The target is an ankyrin repeat domain-containing protein from Gammaproteobacteria.

Target sequence: MKKDKVKVTEEVLSDEKIKRFLDYRPYDQSSVDHHILLTAYRGLNESDFEKFIGFFQAENLDISAANKNGKTLLELAQQHNASEAYVNILQQAGS

Starting nanobody, numbered sequentially along its chain: QVQLQESGGGLVQAGGSLRLSCAASGSISSIFLTGWYRQAPGKQRELLASIFAGGTTSYADSVKDRFTISRDNAKNTVYLQINSLKPEDTAVYYCNSYARIGPGKSEEYWGQGTQVTVSS

Here is the predicted structure of the unmutated complex.
Amino acid sequence: MKKDKVKVTEEVLSDEKIKRFLDYRPYDQSSVDHHILLTAYRGLNESDFEKFIGFFQAENLDISAANKNGKTLLELAQQHNASEAYVNILQQAGS
Amino acid sequence: QVQLQESGGGLVQAGGSLRLSCAASGSISSIFLTGWYRQAPGKQRELLASIFAGGTTSYADSVKDRFTISRDNAKNTVYLQINSLKPEDTAVYYCNSYARIGPGKSEEYWGQGTQVTVSS
Repeated sequence: MKKDKVKVTEEVLSDEKIKRFLDYRPYDQSSVDHHILLTAYRGLNESDFEKFIGFFQAENLDISAANKNGKTLLELAQQHNASEAYVNILQQAGS
Repeated sequence: QVQLQESGGGLVQAGGSLRLSCAASGSISSIFLTGWYRQAPGKQRELLASIFAGGTTSYADSVKDRFTISRDNAKNTVYLQINSLKPEDTAVYYCNSYARIGPGKSEEYWGQGTQVTVSS
């Protein structure tokens, strides 16, 4: 089982379960914004991720927050195969 | 600098209720996320509930039907109402906040904790 997108479900999650991704907290020096966003990217299918971005931005969390190496989630996702839909979501939300 | 002070803990009989308070002082306008955790002896610290400055709340499944997080913006205080208490809720309860120090950057602050002891 690959770590990236390790658990992607076809099931559409409730808003409550999608919002649970706002509860993730970093264990390193990464910003909490980046950690939450990365964890949602890894754990949600495309449609749930798009809905999550709405909740994320409503709390004024920063979609462009960088990890400890200065990389945004968009930059990381652009390097991954089969991430085009997530990249589009991130680009539209960041514009 | 942010300082967090918990209060409202104590000894309570099973089935009872407490309201825990997390009062923030210092550079409080930059706080955007506050959570309540607990840690029982021999267990890992667990996140119970969180509230964002914009009002979004969330709860751990173990407590979502008994605990309520809320915020009084005028007092810069976040509350955790803890109802129907059980002996297994006995723990030190901590509040934790994240505050902005720049775009996408934050600092994490912890309170000292308040003891909740539930007797049967």

All structures and binding changes here are computed predictions, with no measurement to confirm them.

What does Phe32→Arg in the nanobody's CDR1 do? The design is predicted to bind far worse than the start. Phe32 rests against the target's Val32 and Leu61, whereas the arginine version cannot be placed reliably. A charged side chain probably suits this hydrophobic patch poorly.

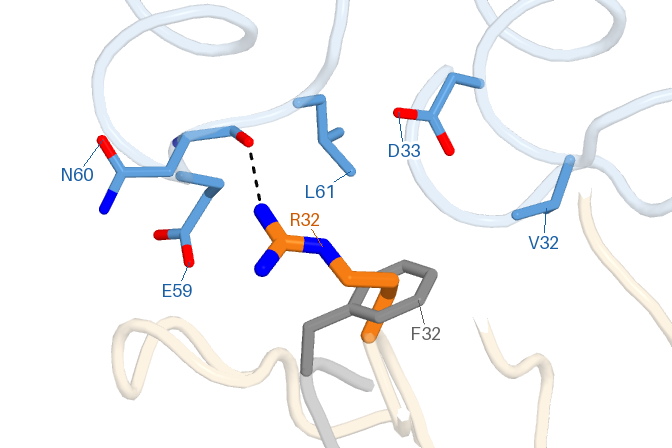
Phe32→Arg near target Val32 and Leu61, with the old side chain gray, the new one orange and target residues blue. Dashes in these pictures mark polar contacts in a single prediction; the text counts only contacts that most of the models share.

How does Glu108→Gln in CDR3 fare? It is predicted to bind better and becomes the current lead. Glu108 has no steady partner, and Gln108 only brushes the target's Asp28. So faint a contact explains little, though a neutral amide may be more welcome than an acid beside that aspartate.

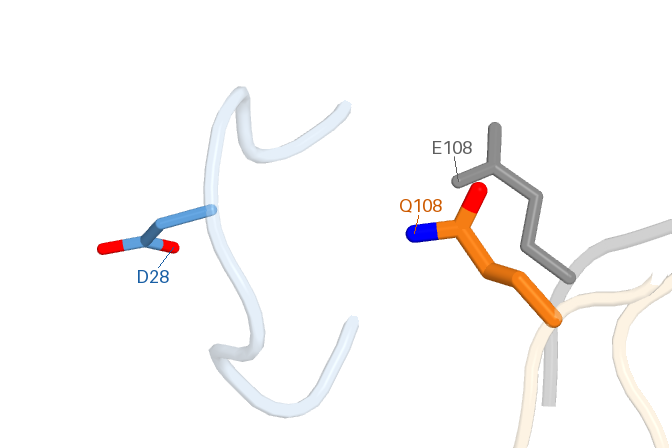
Glu108→Gln beside target Asp28.

With Gln108 carried forward, what follows from Tyr98→Met in CDR3? Predicted binding is far worse. Tyr98 lies against the target's Arg25 and Val32; methionine keeps Val32 but trades Arg25 for Gln29. The binder's Gly104 also loses its backbone hydrogen bond to target Asp62. A flexible chain may be a poor substitute for tyrosine's flat, polar-tipped ring.

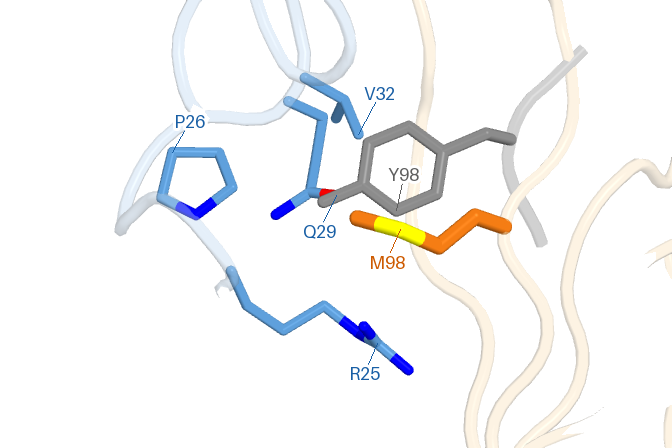
Tyr98→Met with target Arg25, Gln29 and Val32.

What about Arg100→Lys in CDR3? This design is predicted to bind worse than the current lead. Arg100 forms a salt bridge with target Asp33 and a hydrogen bond to the backbone of target Asn60. In a shifted pose, lysine bonds to the target's Ala93 backbone instead, and binder Gly104 loses its bond. Positive charge alone seems unable to replace arginine's branched tip.

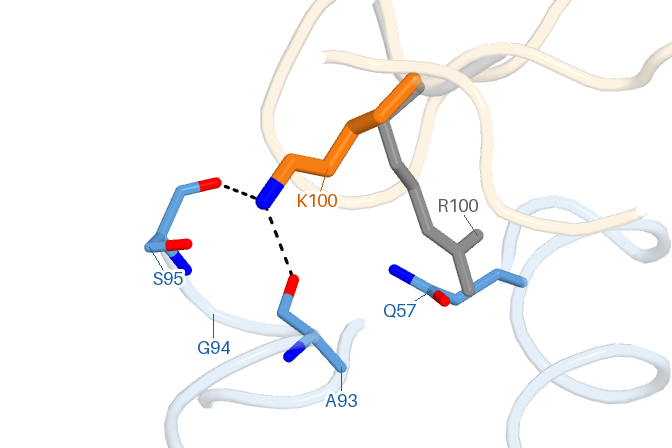
Arg100→Lys near target Gln57 and Ala93, with the old binder laid onto the new pose.

What is the effect of Leu33→Asp in CDR1? The nanobody is predicted to bind far worse. Leu33 leans on the target's Arg25, and although aspartate might pair with that charge, no dependable complex emerges. The position may need a larger surface to lay along the arginine.

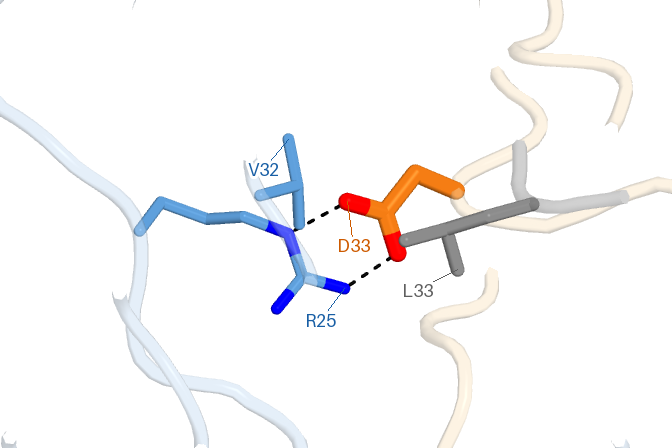
Leu33→Asp with target Arg25 and Val32.

How does Tyr98→Gly in CDR3 compare with the current lead? It is predicted to bind much worse. Glycine makes no steady contact where tyrosine met the target's Arg25 and Val32, and the nanobody sits differently. This suggests that the tyrosine helps set its orientation.

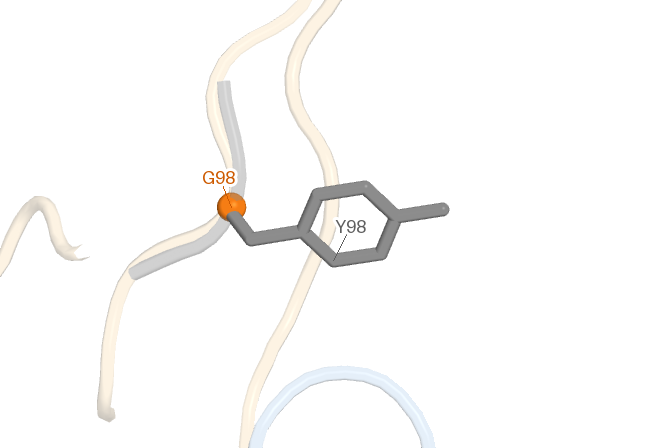
Tyr98→Gly with the old binder laid onto the new pose and no target residue close enough to draw.

What happens with Ser58→Asp in CDR2? Binding is predicted to be far worse. Ser58 hydrogen-bonds to the target's Asp23, while the mutant finds no convincing placement. The likely cause is that a hydrogen-bond donor has become a negative charge facing another.

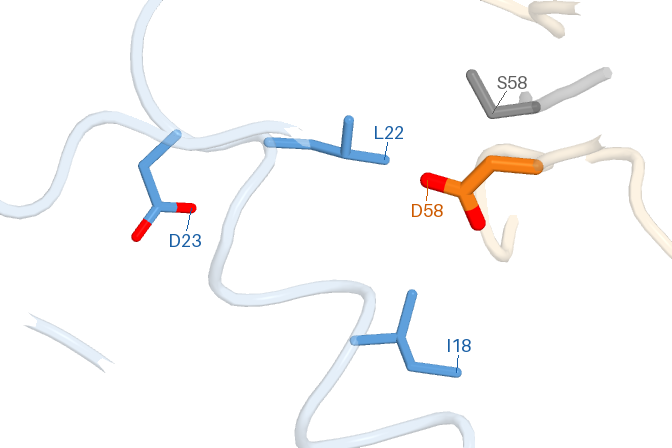
Ser58→Asp near target Leu22 and Asp23.

Where does Tyr98→Ala in CDR3 leave the design? It is predicted to bind far worse, and its position on the target is uncertain. Alanine's methyl group is presumably too small to span the target's Arg25 and Val32 as tyrosine does.

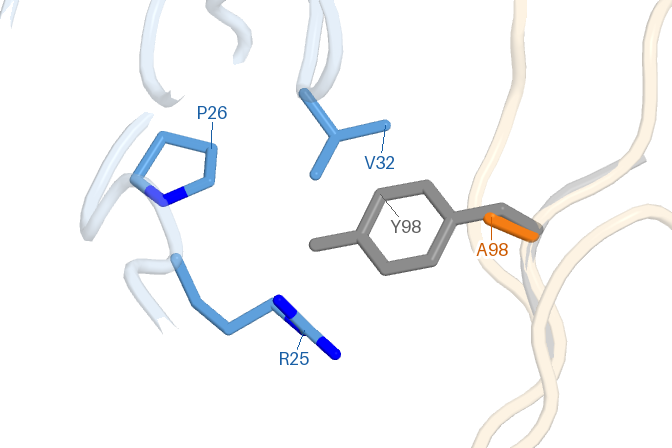
Tyr98→Ala laid onto the earlier design's pose, near target Arg25 and Val32.

What comes of Gly104→Leu in CDR3? The prediction is worse binding. Gly104's backbone hydrogen bond to target Asp62 gives way to glancing contacts with the target's Asp62 and Ser64. A bulky side chain may restrict the loop's shape while gaining little from these polar neighbours.

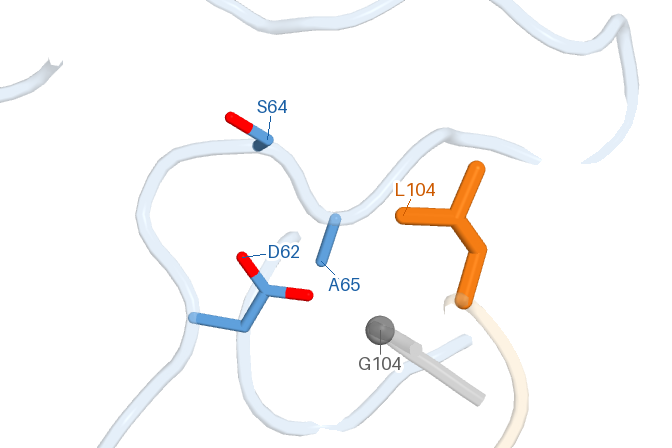
Gly104→Leu beside target Asp62 and Ser64.

How does the nanobody respond to Thr56→Asp in CDR2? It is predicted to bind far worse. Thr56 both touches and hydrogen-bonds to the target's Glu59. Aspartate stays against that glutamate but loses the bond, and the two closely spaced negative charges probably repel.

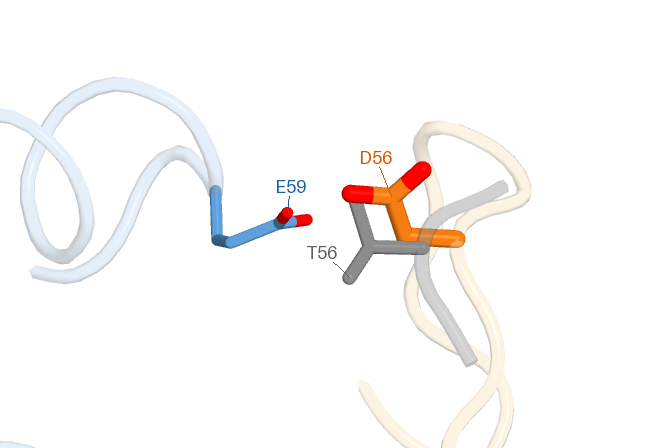
Thr56→Asp beside target Glu59.

What does Arg100→Ile in CDR3 bring? Predicted binding is much worse, with no trustworthy pose. Isoleucine's hydrocarbon side chain can supply neither the salt bridge to target Asp33 nor the hydrogen bond to the target's Asn60 backbone. Together with the lysine design, this points to a need for both arginine's charge and its shape.

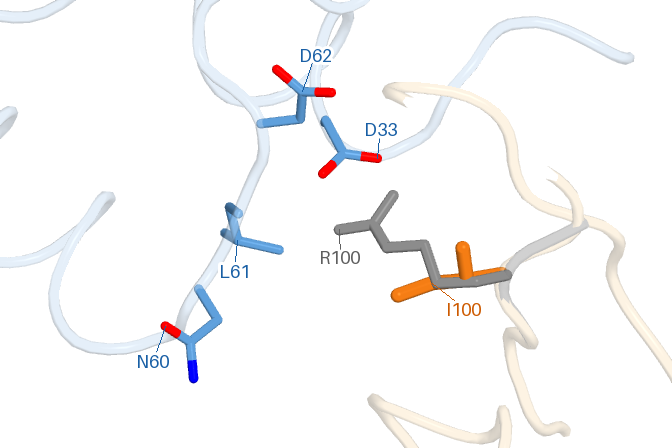
Arg100→Ile laid onto the earlier design's pose, near target Asp33 and Asn60.

How does Gly104→Arg in CDR3 turn out? This design is predicted to bind far worse. In place of glycine's backbone bond to target Asp62, arginine lies against the target's Gln29 and Asp62 and forms a salt bridge with its Asp33. These contacts come in a different pose, suggesting that the original arrangement accommodates bulk here poorly.

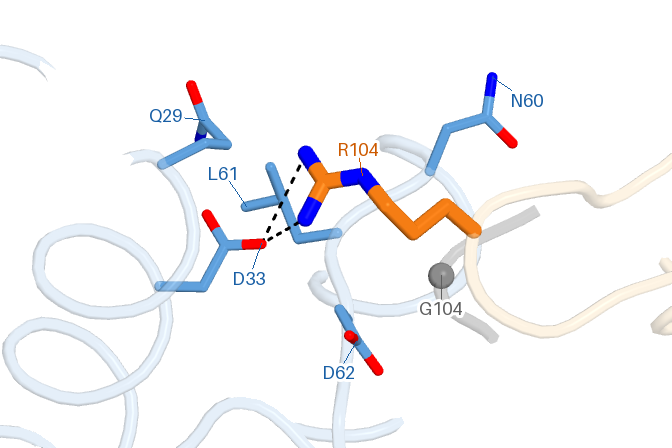
Gly104→Arg near target Gln29, Asp33 and Asp62, with the old binder laid onto the new pose.

What does Phe32→Arg in CDR1 do when Gln108 is present? The mutant is again predicted to bind far worse. The ring that met the target's Val32 and Leu61 is gone, and no reliable complex is found. The apparent preference for a hydrophobic residue holds in both backgrounds.

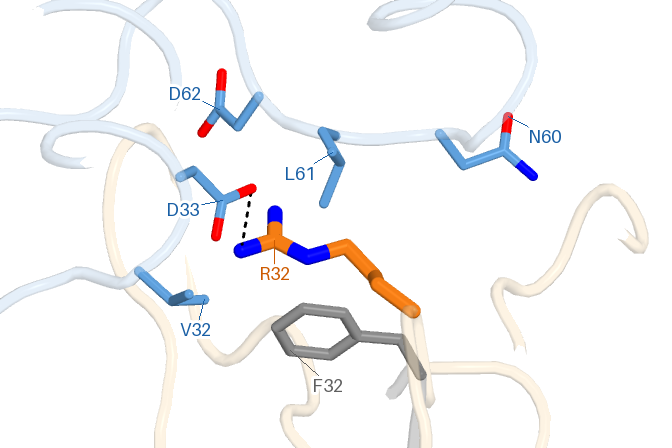
Phe32→Arg with target Val32, Asp33 and Leu61.

What about Gln108→Arg in CDR3? It is predicted to bind worse, so glutamine stays. A light touch on target Asp28 is replaced by a hydrogen bond to the backbone of target Pro26. The contacts do not explain the decline.

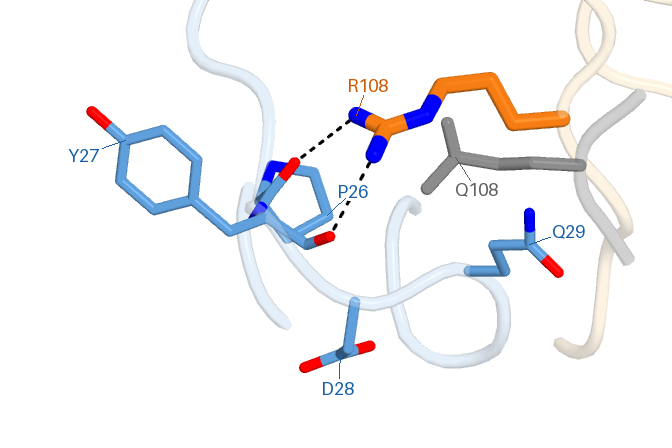
Gln108→Arg near target Pro26 and Asp28.

What follows from Leu33→Tyr in CDR1? The design is predicted to bind far better and becomes the current lead. Tyrosine keeps leucine's contact with target Arg25 and adds a hydrogen bond to target Asp23. Its broad ring and hydroxyl plausibly let one residue serve both neighbours.

The wider interface adjusts too. The backbones of binder Gly55 and Tyr59 gain hydrogen bonds to target Glu59 and Arg20 respectively, and binder Thr56 meets target Lys19. Meanwhile, binder Phe32 leaves target Val32, and binder Ser50 and Gly104 lose their respective bonds to target Arg25 and Asp62.

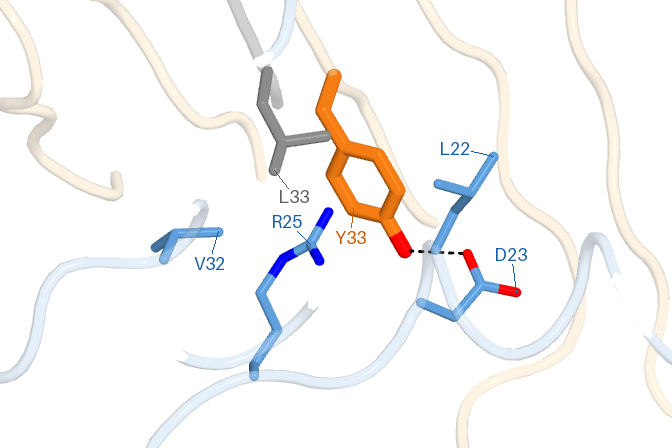
Leu33→Tyr with target Asp23 and Arg25.

With Tyr33 also carried forward, how does Phe52→Tyr in CDR2 fare? It is predicted to bind about as well, and the current lead keeps phenylalanine. Both rings nestle against the target's Leu22, Glu59 and Leu61. Tyrosine adds hydrogen bonds to the target's Leu22 backbone and Arg25, but these may only repay the cost of taking its hydroxyl out of water.

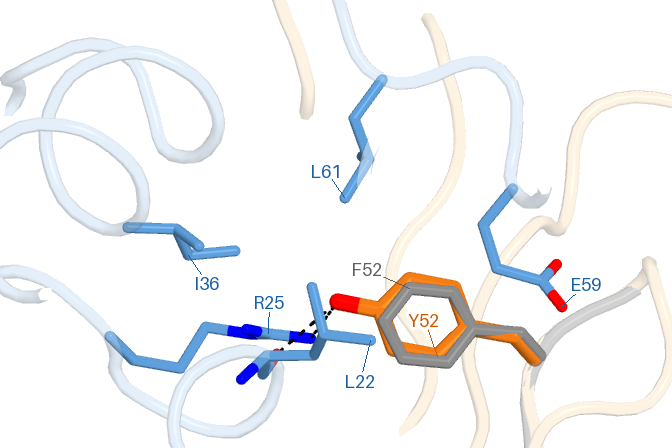
Phe52→Tyr among target Leu22, Arg25, Glu59 and Leu61.

What is the effect of Tyr98→Phe in CDR3? Binding is predicted to be far worse, and the nanobody cannot be positioned with confidence. Phenylalanine retains the ring that lay against target Arg25 and Val32, so the hydroxyl appears to matter, although tyrosine's contacts do not show why.

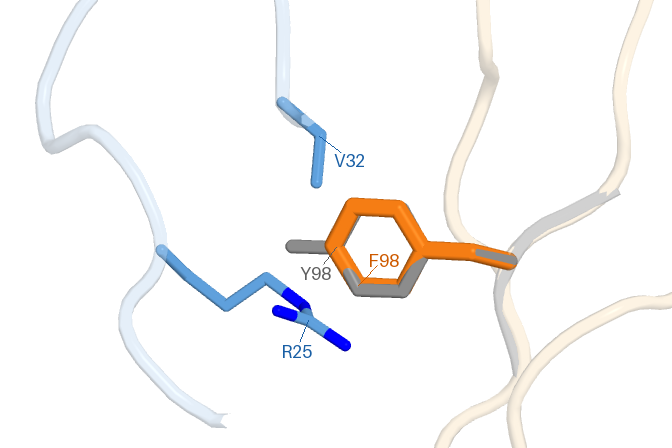
Tyr98→Phe laid onto the earlier design's pose, near target Arg25 and Val32.

What happens with Phe52→Lys in CDR2? The mutant is predicted to bind worse. Lysine still touches the target's Leu22 and Glu59 and gains a salt bridge to its Asp23, but loses its Leu61. Binder Phe32 regains target Val32, while binder Tyr33 and Gly55 lose their bonds to target Asp23 and Glu59. The new charge may compete with Tyr33 while covering the hydrophobic surface less well than a ring.

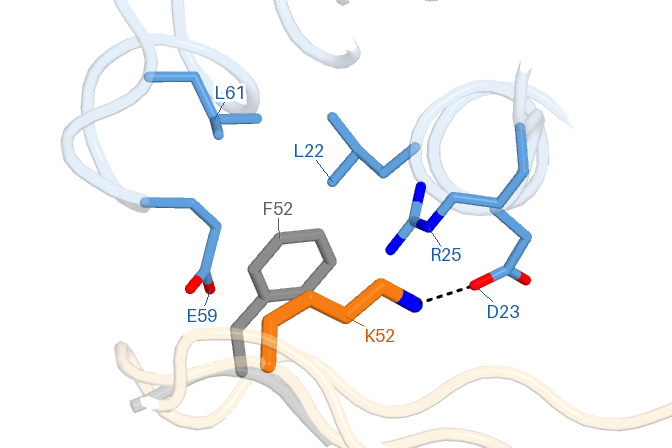
Phe52→Lys among target Leu22, Asp23, Glu59 and Leu61.

How does Tyr33→Gly in CDR1 compare with the current lead? It is predicted to bind far worse. Glycine holds neither Asp23 nor Arg25 of the target, and binder Thr56 and Tyr59 let go of target Lys19 and Arg20. New contacts from binder Phe32, Tyr98 and Arg100, to target Asp33, Arg25 and Asn60 respectively, apparently cannot make up for the missing side chain.

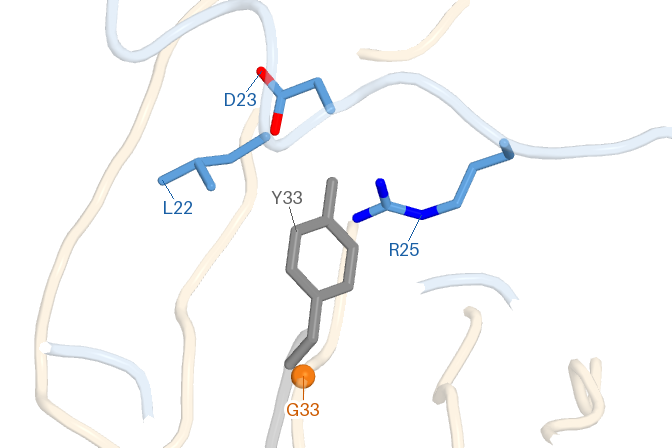
Tyr33→Gly with target Leu22, Asp23 and Arg25.

The best design overall is Leu33→Tyr + Glu108→Gln, which has a confidently modelled interface and is predicted to bind far better than the start.

Final sequence: QVQLQESGGGLVQAGGSLRLSCAASGSISSIFYTGWYRQAPGKQRELLASIFAGGTTSYADSVKDRFTISRDNAKNTVYLQINSLKPEDTAVYYCNSYARIGPGKSEQYWGQGTQVTVSS

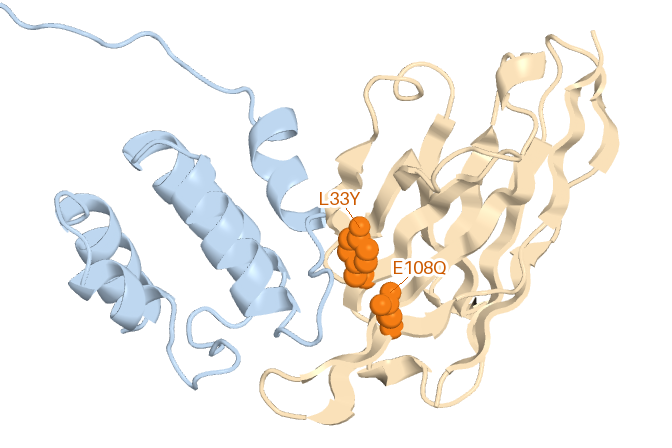
The whole final complex, with the target pale blue, the binder pale orange and the side chains from Leu33→Tyr + Glu108→Gln as orange spheres.

Against this target, the predictions favor aromatic side chains supported by well-matched polar contacts. On the binder, they favor tyrosine at 33 for target Asp23 and Arg25, tyrosine specifically at 98 for target Arg25 and Val32, phenylalanine at 32 for target Leu61, and either ring at 52 for target Leu22, Glu59 and Leu61. The target's acidic Glu59, Asp23 and Asp33 are suited by the binder's Thr56, Ser58 and Arg100 respectively. Among the residues tried in CDR3, glycine is preferred at 104 and neutral glutamine at 108.

The predictions argue against aspartate at binder positions 33, 56 and 58, positive charges in place of the rings at 32 and 52, and bulk at 104. Even conservative mutations of Tyr98 and Arg100 are disfavored, and an added hydrogen bond or salt bridge does not by itself ensure better predicted binding.